# One Greasy Patch with a Polar Rim: Reading a Nanobody Interface Change by Change

How does a small protein hold a surface that is oily in the middle and polar or charged at the edge? The target is the bacterial UPF0102 protein CMH31_01340, and its chosen site poses that problem. Leucines, an isoleucine and aromatic rings offer a surface that avoids water, while serine, glutamine and acidic side chains around them need polar partners or at least room. Oily binder side chains suit the first group and hydrogen-bonding ones the second.

Target sequence: MVKTHKQKTYDRGIWAEKYAAGYLVAKGYKILEERYKTQYGEIDLIIQKGNVIAFVEVKSRRSIDEALESITPKMRTRIGNAAQYYLSQNEEAIYCDLRFDVIAIKPPLFLAHLDNAWCLDA

The binder is a nanobody, numbered here simply by position along its chain, and this is the first baseline.

Starting binder sequence: QVQLQESGGGLVEAGGSLRLSCLGSGLTSSLIGMGWFRQAPGKEREFVASIFWNIGTINYADSVKGRFTISRDNAKNTVYLQMSSLKPEDTAVYYCAGLHSTFKTVWGQGTQVTVSS

No binding has been measured here: every structure and every effect on binding comes from computation. On the target, L87, I94, L98 and F100 supply much of the oily surface, and Q84, S88, E91 and D121 supply polar groups. Each variant is compared with the best design so far, so try to guess each result once you hear the mutations.

1. The first variant carries F52V and I55V, both in CDR2. It is expected to be a far weaker binder, so the baseline stays. Binder F52 packs against target Q84 and S88. I55 covers Y40, N81, Q84 and Y85, and its backbone hydrogen-bonds to Y40. The variant has no reliable predicted placement, so its new contacts can't be read. Both mutations shorten an oily side chain, and lost contact area is a likely reason.

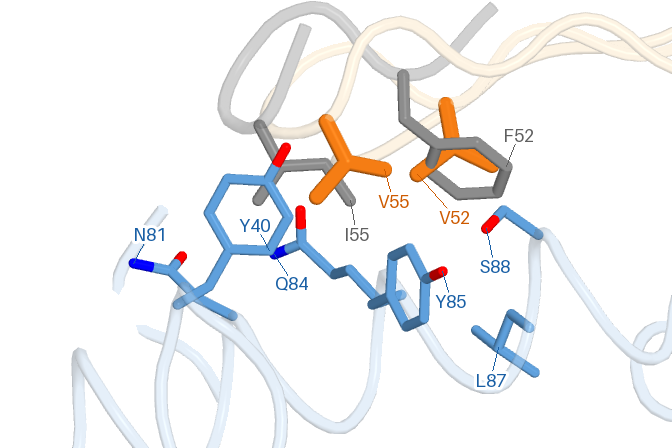
Close-up of F52V and I55V, with the old side chains gray, the new ones orange and target residues, including Y40, Q84, Y85 and S88, blue. Throughout, dashed lines are the polar contacts of just the one model drawn; the discussion ignores those that don't recur across predictions.

2. Next come N54P and N59Y in CDR2, with S101R in CDR3. Predicted affinity decreases sharply, and the baseline is unchanged. In the baseline, the N59 side chain hydrogen-bonds to the backbone of S88 and to Q89, while N54 and S101 make only marginal contact with Q84 and L120. Again the model can't place the variant with confidence. Tyrosine is much larger than asparagine and lacks its amide, so the bonds at 59 may be lost, but the three mutations can't be separated.

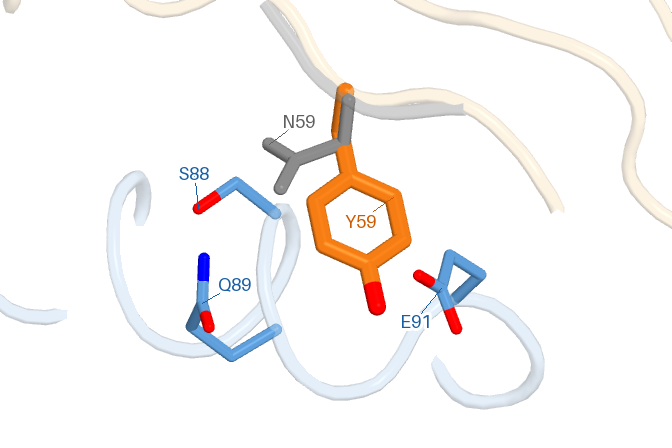
Close-up of N59Y, laid onto the earlier design's pose, with target residues S88, Q89 and E91.

3. This variant combines F52T in CDR2 with T102I and F103L in CDR3. The modelled interaction gets much weaker, and the baseline holds. F103 is the binder's main oily anchor, touching F55, A83, Q84, L87, L98, F100 and L120. T102 only grazes L120. No dependable pose emerges for the variant. Two aromatic rings are gone, which probably costs oily contact, though the share owed to each is unknown.

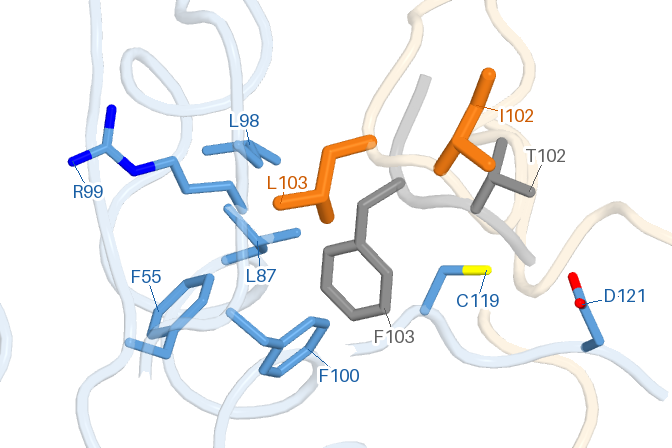
Close-up of T102I and F103L, laid onto the earlier design's pose, with target residues including F55, L87, L98 and F100.

4. Now F52Y in CDR2 is paired with T105A in CDR3. This pair is predicted to boost binding, and it becomes the new baseline. Y52 still packs on S88 but no longer on Q84. A105 keeps its contact with I94, while the hydrogen bond from T105 to the backbone of I94 disappears. The contact list gets shorter, so it doesn't explain the gain. Nor can the gain be assigned to either mutation.

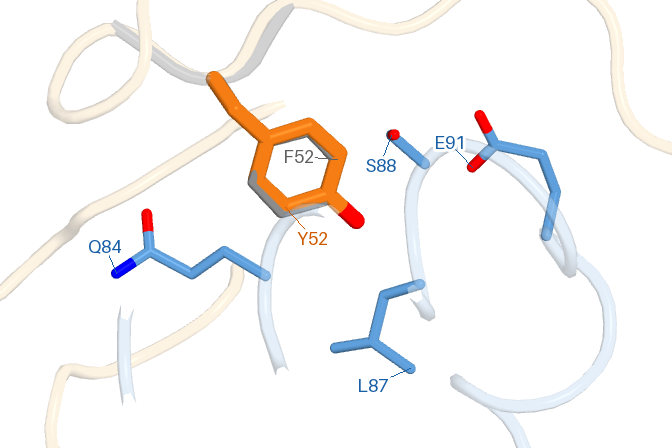
Close-up of F52Y, with target residues Q84, L87, S88 and E91.

5. The next variant has S30T in CDR1 and N54T in CDR2. Predicted affinity is about the same, so the baseline is kept. T54 gains a hydrogen bond to Q84, where N54 made only slight contact. T30 comes just within reach of D121, where S30 had no steady partner. One more polar contact at the rim doesn't guarantee a stronger predicted binder.

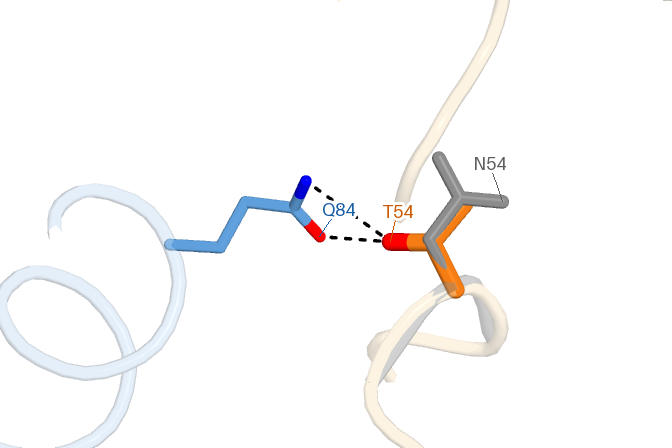
Close-up of N54T, with target residue Q84.

6. Here S30T and N54T return, joined by G33A in CDR1. The variant is expected to be a stronger binder, and all three mutations are carried forward. T54 again hydrogen-bonds to Q84. Neither T30 nor A33 has a steady target contact, and L99 loses its packing on L87. Since the previous variant lacked only G33A and showed no clear change, the gain points to G33A in this setting. The contacts don't show how it helps.

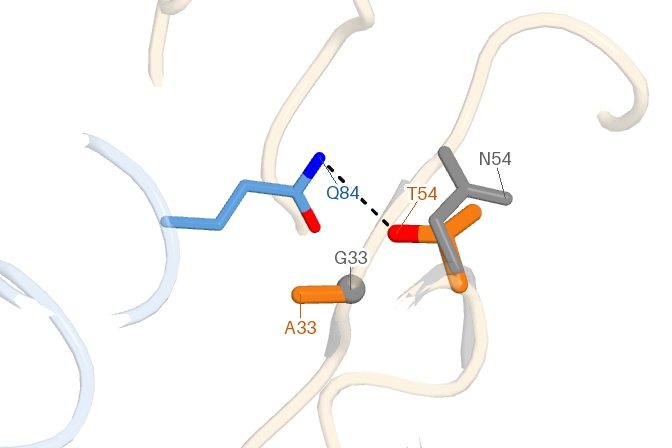
Close-up of G33A and N54T, with target residue Q84.

7. Two CDR2 mutations follow, S50F and T57K. Together they are predicted to diminish binding, and the baseline remains. S50 hydrogen-bonds to E91, whereas F50 packs on I94 instead. K57 keeps the T57 contact with Y85 and adds S88. Elsewhere, N59 gains a bond to E91, and L99 swaps I94 for L87. One plausible cost is at position 50, where an oily ring replaces a polar partner for the acidic E91.

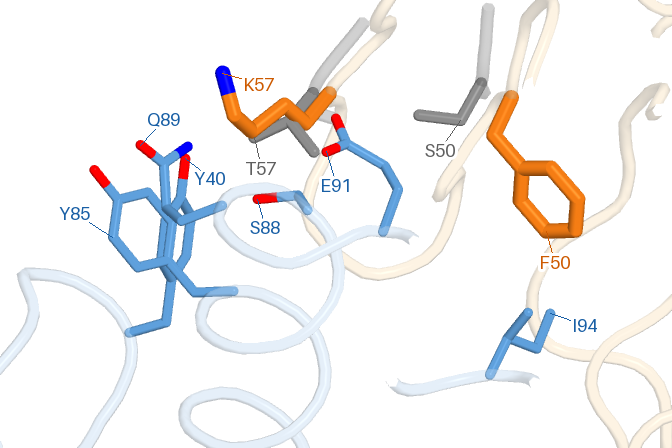
Close-up of S50F and T57K, with target residues including Y85, S88, E91 and I94.

8. This variant joins I32V in CDR1 to S50L and Y52Q in CDR2. It is expected to be a far weaker binder, and the baseline doesn't move. I32 packs on Q84, S50 bonds to E91, and Y52 now covers Q84, L87 and S88. The variant has no trustworthy pose. Glutamine has no aromatic ring to lay against L87, which may matter, but three mutations changed at once.

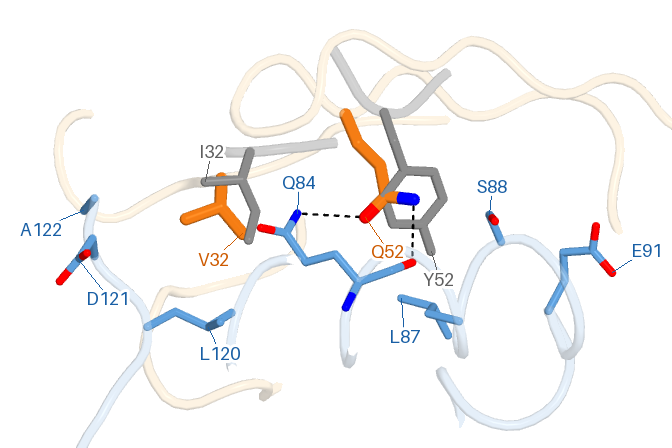
Close-up of I32V and Y52Q, with target residues including Q84, L87, S88 and E91.

9. Y52H in CDR2 meets F103W in CDR3. The modelled interaction gets far weaker, so both are dropped. H52 keeps S88 and gains a hydrogen bond to E91, but loses Q84 and L87. W103 still covers most of the oily patch, trading G80 for L120. Meanwhile L99 and W107 both lose I94. Tryptophan is bulkier than phenylalanine, and that extra size may disturb the neighbors.

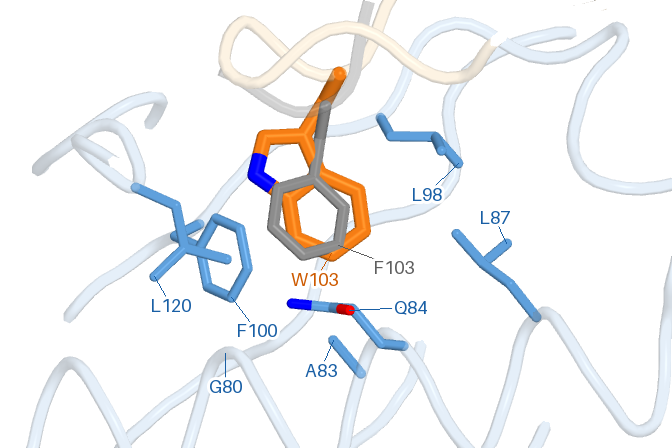
Close-up of F103W, with target residues including A83, L87, L98 and F100.

10. T57A and N59L in CDR2 are combined with F103W in CDR3. Predicted affinity drops steeply, and the baseline stands. T57 packs on Y85, N59 bonds to the backbone of S88, and F103 fills the oily patch. The variant's pose is too uncertain to compare. Leucine can't replace asparagine's side-chain hydrogen bond, one likely cost among several.

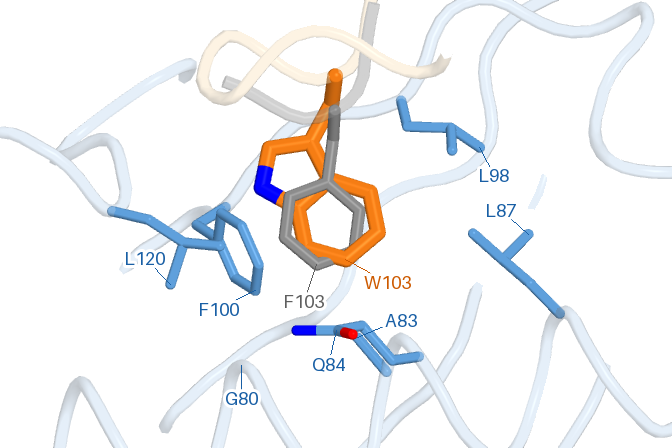
Close-up of F103W, with target residues including G80, Q84, L87 and F100.

11. Consider Y52I in CDR2 with L99F in CDR3. The pair is predicted to diminish binding severely, and neither mutation is kept. Y52 spans Q84, L87 and S88, while L99 packs on I94. With no reliable pose, the new contacts are unknown. Isoleucine is oily but smaller than tyrosine and has no ring, so it probably covers less of this surface.

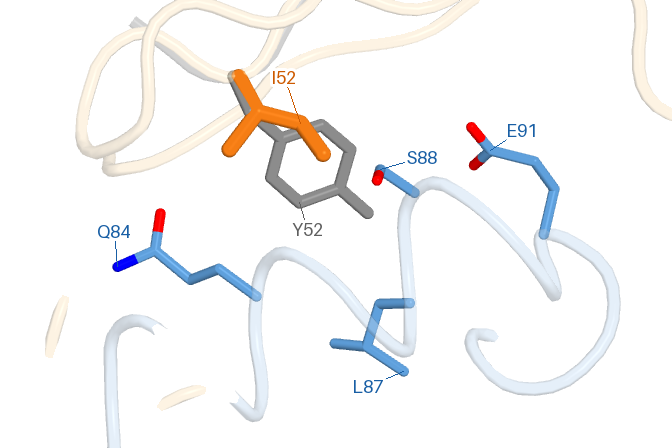
Close-up of Y52I, laid onto the earlier design's pose, with target residues Q84, L87, S88 and E91.

12. T57V in CDR2 comes with H100L in CDR3. This variant is expected to be a stronger binder and becomes the baseline. V57 keeps the packing on Y85. Position 100 has no steady target contact before or after, and the backbone bond from R45 to Y95 is lost. Valine is close to threonine in size but less polar, which may suit the ring of Y85. The pair is untested apart, so the credit stays shared.

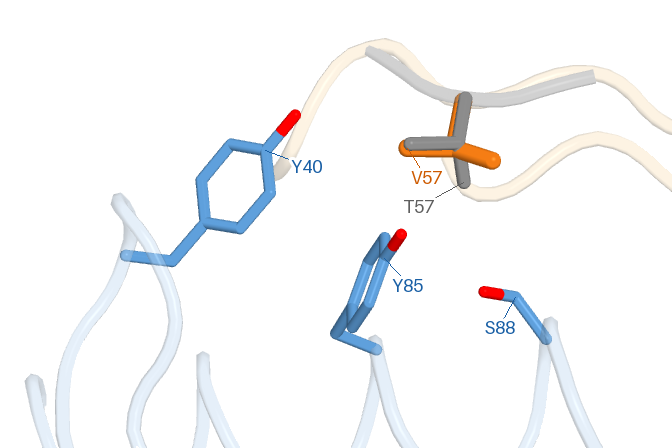
Close-up of T57V, with target residues Y40, Y85 and S88.

13. The next pair is N59H in CDR2 and S101N in CDR3. Predicted affinity barely moves, and the baseline is retained. N59 bonds to E91 and to the backbone of S88. H59 keeps the E91 bond and packs there too, but gives up S88. S101 bonds to D121, while N101 only skims L120, D121 and A122. Keeping a polar partner for E91 may help offset the losses.

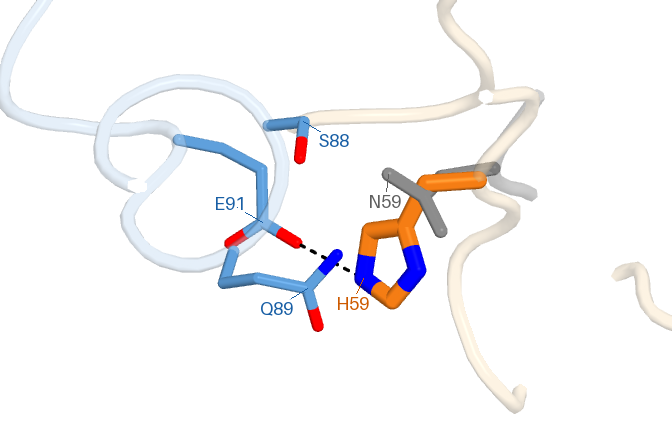
Close-up of N59H, with target residues S88, Q89 and E91.

14. T54P in CDR2 is joined by L99F in CDR3. The modelled interaction becomes far weaker, leaving the baseline in place. T54 hydrogen-bonds to Q84, and L99 packs on L87 and I94. The model settles on no clear pose. Proline's side chain can't make threonine's hydrogen bond, but phenylalanine's extra bulk at 99 could be equally to blame.

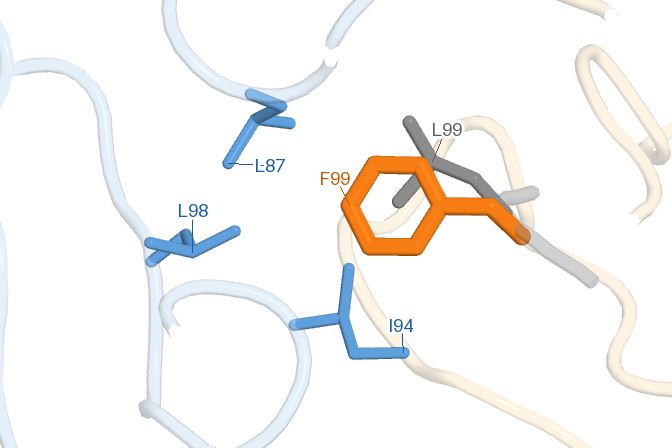
Close-up of L99F, with target residues L87, I94 and L98.

15. T30H in CDR1 and S101R in CDR3 arrive together. Predicted binding strength is essentially unchanged, so the baseline carries on. H30 loses even the faint contact T30 had with D121. R101 hydrogen-bonds to the backbone of D121, replacing S101's bond to that residue. Arginine's positive charge near an acidic residue sounds attractive, yet no net gain is predicted.

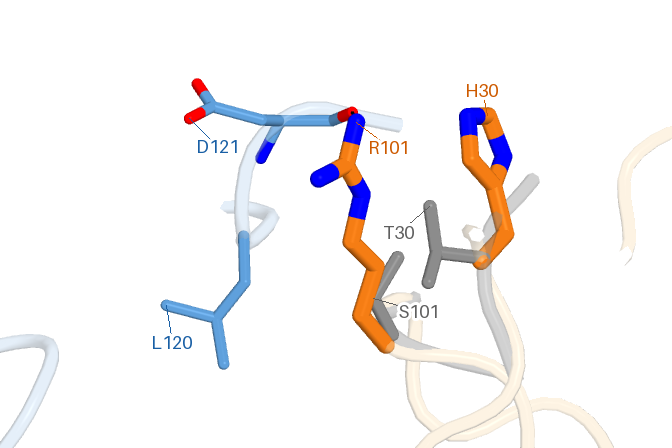
Close-up of T30H and S101R, with target residues L120 and D121.

16. This variant has V57T and N59L in CDR2, plus F103W in CDR3. It is expected to be a far weaker binder, and the baseline survives. T57 loses its packing on Y85 and only brushes Y40 and S88. L59 packs on S88 but loses the bonds to S88 and E91. W103 keeps most of F103's contacts, missing only L120. The lost polar bonds at 59 are a likely contributor, since leucine's side chain can't form them.

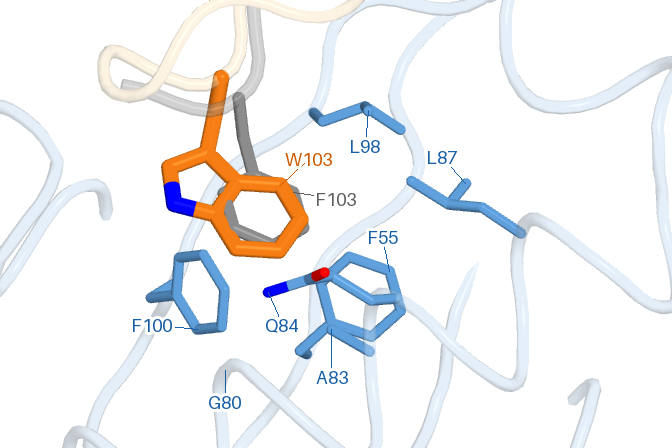
Close-up of F103W, with target residues including A83, L87, L98 and F100.

17. L99R and F103Y both fall in CDR3. Predicted affinity decreases, and the baseline is not replaced. R99 bonds to the backbone of A93 and C96 and packs on I94 and L98, but leaves L87. Y103 keeps L98, F100 and L120 and adds C119, yet loses G80, A83, Q84 and L87. Elsewhere, F37 and R45 lose Y95, and T54 loses its bond to Q84. Added charge and polarity probably suit this oily patch poorly.

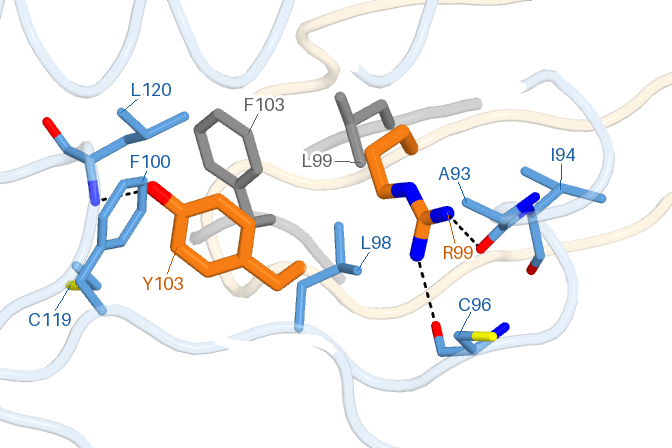
Close-up of L99R and F103Y, with target residues including I94, L98, F100 and L120.

The best design overall is therefore the baseline set by variant 12. It differs from the start by S30T, G33A, F52Y, N54T, T57V, H100L and T105A, and is predicted to bind far more strongly.

Final binder sequence: QVQLQESGGGLVEAGGSLRLSCLGSGLTSTLIAMGWFRQAPGKEREFVASIYWTIGVINYADSVKGRFTISRDNAKNTVYLQMSSLKPEDTAVYYCAGLLSTFKAVWGQGTQVTVSS

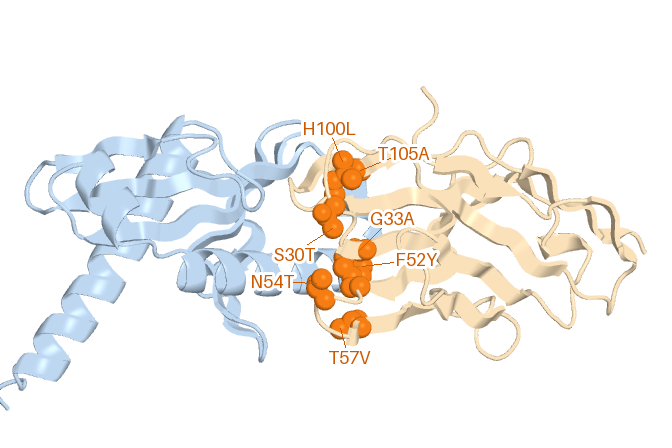
The whole final complex, with the target pale blue, the binder pale orange and the side chains that differ from the start shown as orange spheres.

So what does this target want from a binder? The predictions favor oily anchors at its center. Keep phenylalanine at 103, over L87, L98 and F100: leucine, tryptophan and tyrosine there all appear only in weaker variants, though always with other mutations. Keep leucine at 99, near L87 and I94, since phenylalanine and arginine both come with losses. At 52, favor a large aromatic side chain, with tyrosine the best supported. Histidine, also aromatic, fails alongside F103W, so a ring alone may not be enough. Isoleucine at 55 and 32 is the safer choice, as valine appears only in failing combinations.

Around that center, the predictions favor modest polar groups. Asparagine at 59 serves S88 and E91. Histidine is tolerated there, while tyrosine and leucine appear only in much weaker variants. Serine at 50 answers E91, and oily replacements are risky. Threonine at 54 can reach Q84, but proline is best avoided. Valine at 57 suits Y85, and alanine at 105 still meets I94, though each gained its place with a partner. Position 101 looks forgiving, and alanine at 33 helps without a visible contact. F37, R45, F47 and W107 also touch the target, but were never varied, so their importance remains open.